# Shaping a minibinder for a TIGR01244 family phosphatase

An arginine sits in a loop of our target, a TIGR01244 family phosphatase from Acetobacteraceae, offering both a positive charge and a long stem to pack against. What should a 94-residue minibinder place around it? Nothing here was tested at the bench: every structure and every effect on binding is a model's prediction.

Target: MQPKHLSHKLSVSTQLTHEDFSELAKGGVRTVINNRPDGEDAGQMTAAAAAALARQHGMDYHHIPLTMKDISPEAIERFAAVLEKAEGRVHAHCRSGTRSALLWALSEVKAGRMSVDEACAAVAKHGFDVPPAVVHHHSQRHSQGAKR

Starting binder: LSLKERRELLEDMELVDDIQQIIQQLQQQQQGGGGGGGSQQQQQQQQQLQQQLQQLRKELRKLKKKVKKQLPQLPKPNQQNAQFREYFRRRRRA

The binder's first helix runs from that arginine, the target's Arg95, past Met68 and Lys69 to Val134 and His137. Its second helix meets the target's Pro131 and Ala133, and its third reaches Asp41. Each step mutates the running best. Mutated positions are always the binder's, and the partners they contact are the target's.

## Step 1: Glu14Gln/Leu15Met

What is your verdict on this first-helix pair: help, hindrance or neither?

Result: A predicted help, and the new running best.

Position 14 gives up its salt bridge to Arg95, while Met15 rests on Met68 and Pro131 as leucine did. Elsewhere, the binder's Glu11 gains a salt bridge to Arg99, its Lys66 gains one to Asp129, and its Asp18 hydrogen-bonds to the Met68 backbone. Flexible methionine may seat the helix better, but neither mutation was tried alone.

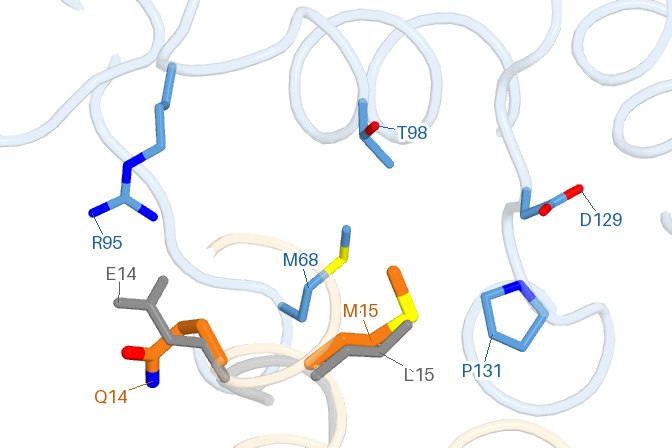
Glu14Gln/Leu15Met near Met68, Arg95 and Pro131, with old side chains gray, new ones orange and target residues blue. Only one of the repeated predictions is pictured each time, with dashes for its possible hydrogen bonds; the description keeps to bonds found in a majority of the models.

## Step 2: Ile22Thr

Does this first-helix mutation leave binding unchanged?

Result: No, predicted binding falls sharply.

Ile22 lay against Lys69, Val134 and His137; with threonine, the model cannot place the binder reliably. A smaller, more polar side chain probably covers this patch too poorly.

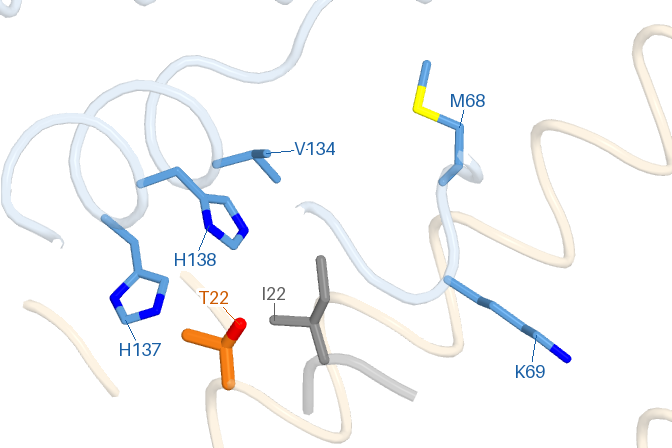
Ile22Thr beside Lys69, Val134 and His137.

## Step 3: Arg7Lys/Leu10Phe/Leu56Asn/Lys66Gln

How would you characterise the outcome of these four?

Result: Severely impaired binding is predicted.

In the first helix, Arg7 touched Thr14 and Arg95, and Leu10 grazed Arg95. In the second, Leu56 covered Ala133 and Lys66 paired with Asp129. No dependable pose remains. Lost hydrophobic cover or lost charge could each be responsible.

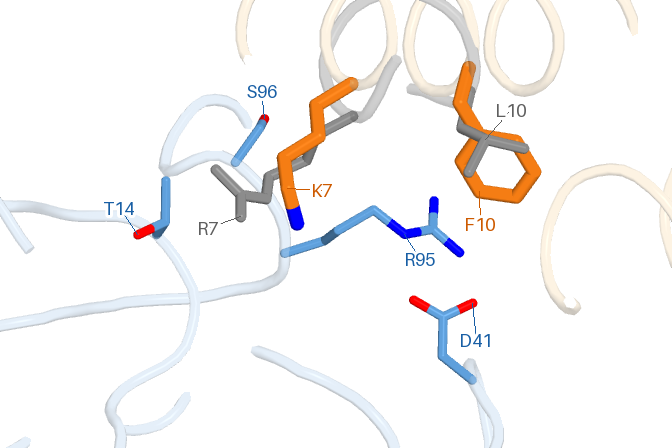
Arg7Lys/Leu10Phe laid onto the earlier pose, near Thr14 and Arg95.

## Step 4: Leu10Ala/Leu56Glu

Does replacing these two leucines help, hinder or do neither?

Result: A major hindrance, the model predicts.

The binder again finds no convincing position. Leu10 only brushed Arg95, so suspicion leans toward placing a charge against Ala133's methyl group, though either leucine might also support the fold.

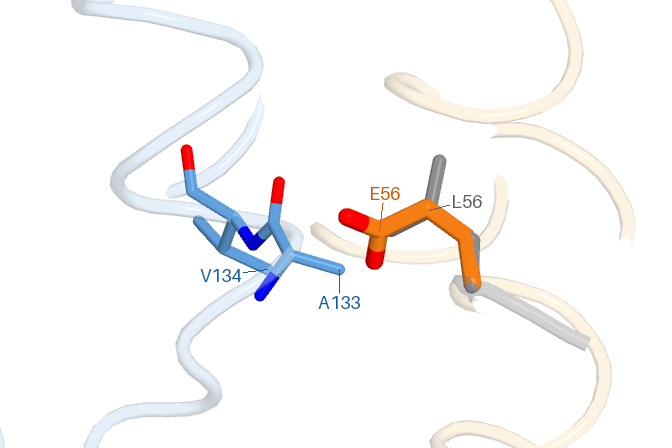
Leu56Glu laid onto the earlier pose, beside Ala133 and Val134.

## Step 5: Lys66Phe

Is binding unchanged with an aromatic ring here on the second helix?

Result: No, computed binding goes down.

The salt bridge to Asp129 disappears, and phenylalanine finds no lasting partner. The binder's Gln83 also loses touch with Asp41. An uncharged ring seems a poor match for a carboxylate.

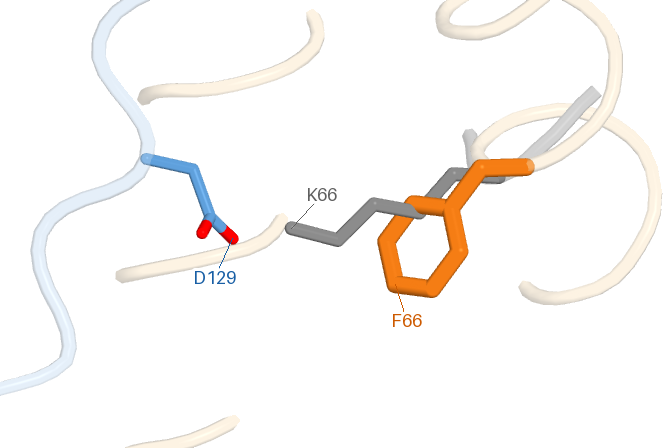
Lys66Phe and the target's Asp129.

## Step 6: Lys66Tyr

What outcome do you expect if the ring carries a hydroxyl?

Result: Impaired binding is predicted.

Tyrosine could donate a hydrogen bond to Asp129, yet it makes no stable contact, and the binder's Gln83 again leaves Asp41. Both rings suggest that lysine's charge is useful.

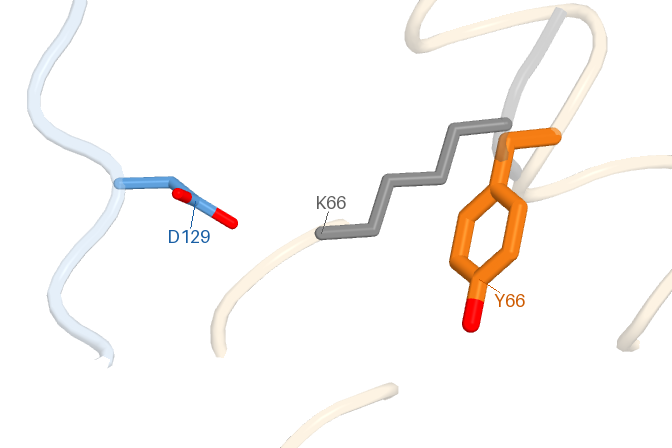
Lys66Tyr and the target's Asp129.

## Step 7: Gln21Leu/Leu26Arg/Gln55Glu/Lys66Arg

Are these four a help, a hindrance or neither?

Result: A large predicted hindrance.

On the first helix, Gln21 leaned on Lys69 and Leu26 on His137; on the second, Gln55 skimmed Ala133 and Lys66 bridged to Asp129. The pose becomes uncertain. Arg66 keeps the positive charge, while Arg26 brings one near the target's Arg141, but we cannot single out a cause.

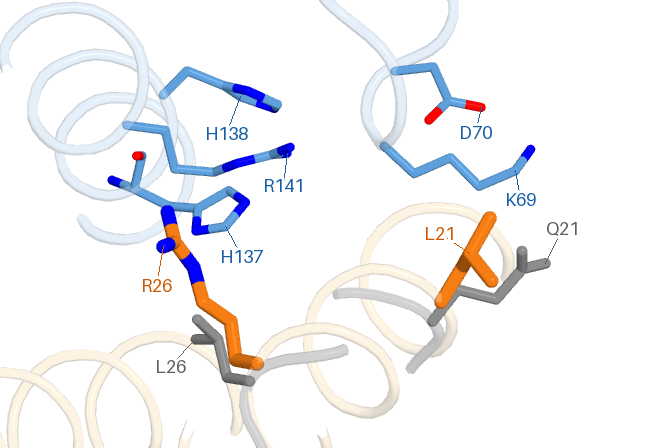
Leu26Arg/Gln21Leu laid onto the earlier pose, near Lys69, His137 and Arg141.

## Step 8: Glu11Arg/Gln21Tyr/Gln25Met/Gln52Asp

Does this set leave binding where it was?

Result: No, modelled binding drops steeply.

Glu11 formed salt bridges with Arg95 and Arg99. Gln21 touched Lys69, Gln25 lightly met Lys69, His137 and Arg141, and Gln52 hydrogen-bonded to Gln140. No trustworthy pose survives. Setting an arginine against two others is the likeliest problem, although it is not isolated.

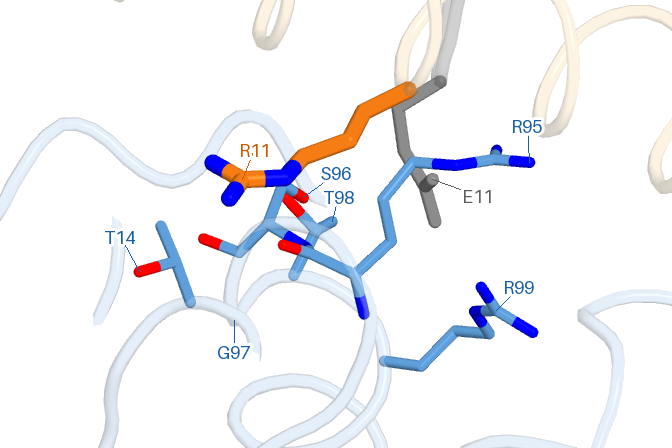
Glu11Arg laid onto the earlier pose, near Arg95, Ser96 and Arg99.

## Step 9: Arg7Asp

How would you describe the effect of this first-helix charge reversal?

Result: Improved binding is predicted, making this the running best.

Arg7 lay against Thr14 and Arg95. Aspartate keeps the Arg95 contact, and the binder's Glu11 now also packs against Arg99. Removing a positive charge beside Arg95 apparently outweighs bringing a negative one near Asp41.

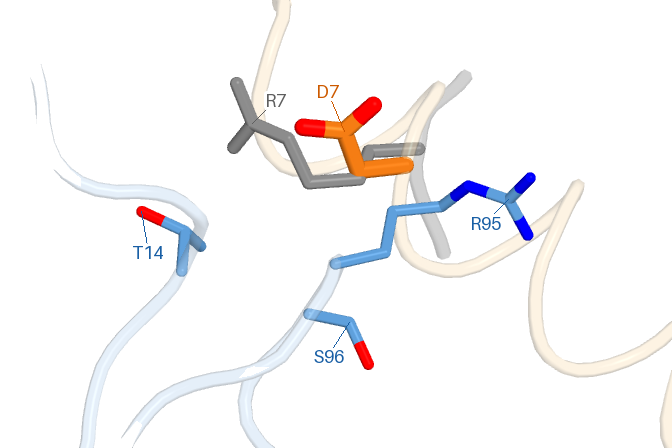
Arg7Asp near Thr14, Arg95 and Ser96.

## Step 10: Glu11Asp/Gln50Arg/Gln52Leu/Leu56His

What is your verdict here: help, hindrance or neither?

Result: A severe hindrance, by prediction.

Asp11 keeps both arginine salt bridges and adds hydrogen bonds to Ser96. Position 50 stays clear of the target. Leu52 trades hydrogen bonds to His137 and Gln140 for packing on His136, and His56 touches Ala133 and Val134. A polar ring may suit that nonpolar pair badly, but the contacts alone do not explain so large a loss.

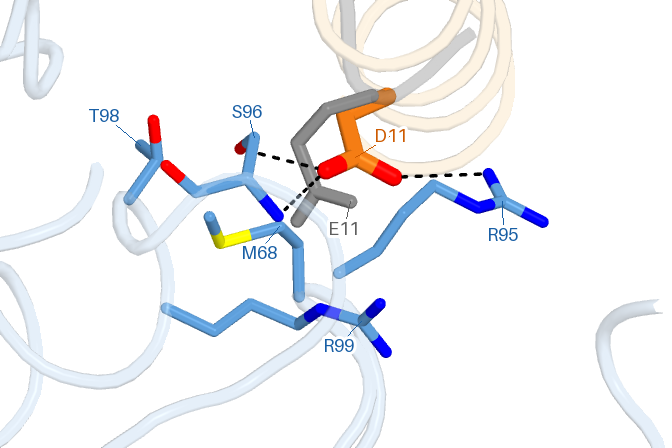
Glu11Asp near Arg95, Ser96 and Arg99.

## Step 11: Asp18Tyr/Gln52Asn

Does binding stay the same with this pair?

Result: No, it is predicted to weaken.

Asp18 had a salt bridge to Lys69 and a hydrogen bond to the Met68 backbone. Tyrosine loses both, lying along Lys69, Asp70 and Ile71 and hydrogen-bonding to His138. Position 52 switches its hydrogen bonding from His137 and Gln140 to His136. The binder shifts, perhaps to accommodate the ring, and its Asp7 takes over from Glu11 in bridging to Arg95.

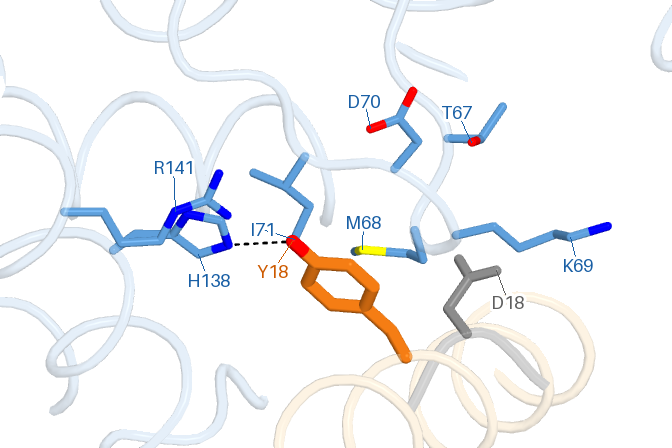
Asp18Tyr among Met68, Lys69, Ile71 and His138.

## Step 12: Glu11Asp

How would you characterise this mutation on its own?

Result: Essentially unchanged predicted binding; the running best keeps Glu11.

The shorter acid still pairs with Arg95 and Arg99 and gains hydrogen bonds to Ser96, but sits near Glu40's like charge. Charge seems to matter more than length, so step 10's loss probably involved its other mutations.

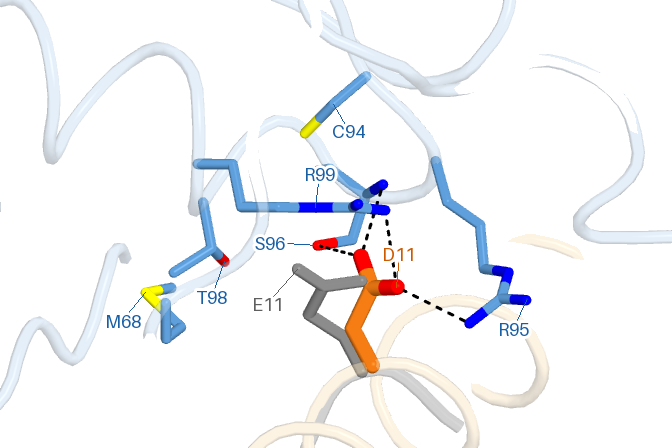
Glu11Asp with Arg95, Ser96 and Arg99.

## Step 13: Asp7Glu/Leu10Gly/Glu11Thr/Lys66Leu

Do these four help, hinder or do neither?

Result: They hinder greatly, according to the model.

Asp7 and Leu10 rested on Arg95, Glu11 held both arginines, and Lys66 by now only grazed Asp129. The binder can no longer be placed with confidence. Threonine removes a well-placed charge and glycine tends to loosen helices; either could contribute.

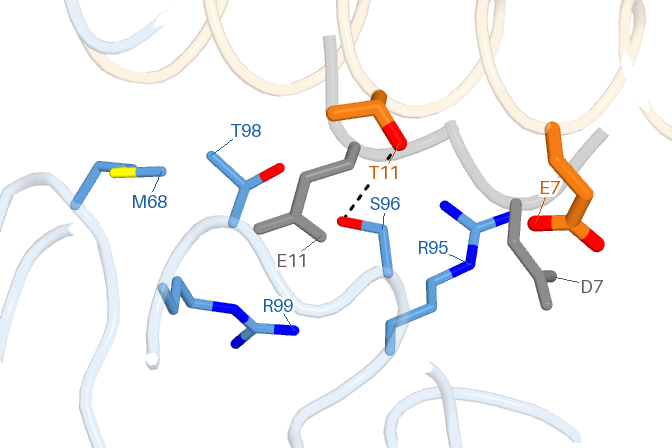
Glu11Thr/Asp7Glu near Arg95, Ser96 and Arg99.

## Step 14: Leu3Lys

Is binding unchanged by this mutation at the start of the first helix?

Result: Yes, the prediction is about the same, and Leu3 stays.

Neither side chain holds a contact with the target, which probably explains the indifference.

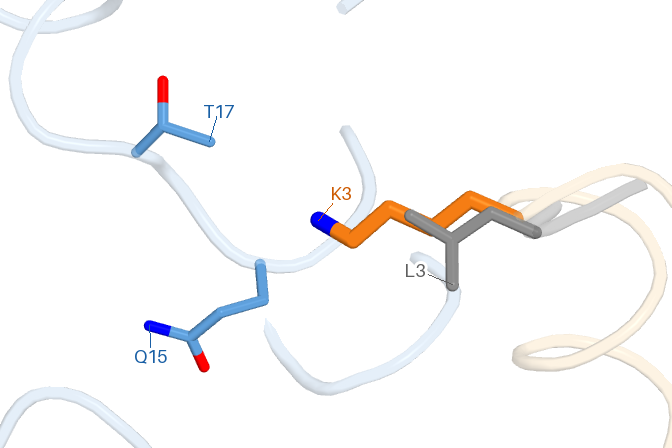
Leu3Lys with the target's Gln15 and Thr17.

## Step 15: Asp18Ala/Gln50Arg/Gln52Leu/Gln83Glu

What outcome would you assign to these mutations across all three helices?

Result: Improved binding is predicted, and all four are kept.

Ala18 gives up its salt bridge and hydrogen bond but still nestles against Met68 and Lys69. Position 50 remains out of contact. Leu52 exchanges its hydrogen bonds for packing on Ala133 and His136. Position 83 leaves Asp41 and, as glutamate, pairs with Arg95 despite nearby Glu40. The binder's Asp7 also bridges to Arg95, and its Met15 reaches Val134.

The credit cannot be divided. Still, Gln50Arg/Gln52Leu also appeared in step 10, which points to Leu56His as the likely trouble there.

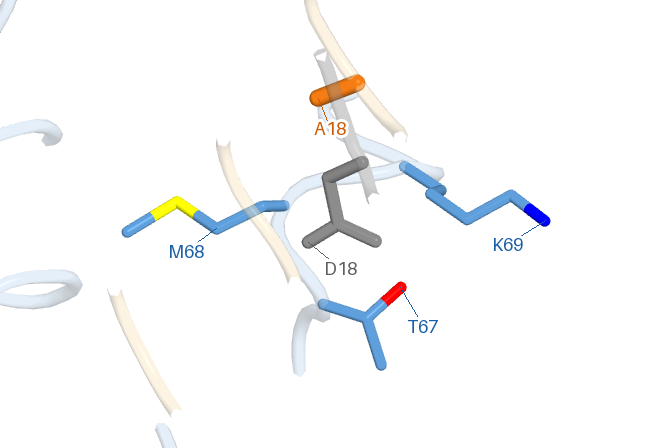
Asp18Ala beside Thr67, Met68 and Lys69.

## What this target wants

The best design combines steps 1, 9 and 15. It has a confidently modelled interface and is predicted to bind far better than the start.

Final binder: LSLKERDELLEDMQMVDAIQQIIQQLQQQQQGGGGGGGSQQQQQQQQQLRQLLQQLRKELRKLKKKVKKQLPQLPKPNQQNAEFREYFRRRRRA

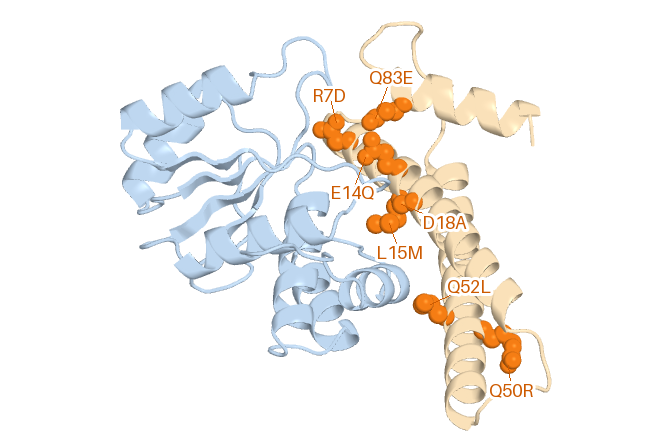
The final complex, target pale blue and binder pale orange, with side chains that differ from the start as orange spheres.

The predictions favor acids around the target's arginines: binder Asp7 and Glu83 for Arg95, and Glu11 for Arg99, where aspartate served about equally well. They also favor nonpolar cover, with binder Met15 on Met68, Pro131 and Val134, Ile22 on Val134 and His137, and Leu52 and Leu56 on Ala133. Binder Glu59 hydrogen-bonds to the Ala133 backbone, though it was never varied, and Lys66 supplies a positive partner for Asp129.

Single mutations argue against threonine at binder position 22, aromatic rings at 66 and arginine at 7. Combined mutations warn, less firmly, against polar residues at 56, losing the acid at 11 and bulk at 18. Not every salt bridge needs saving: those at 14 and 18 were both given up in steps that improved predicted binding.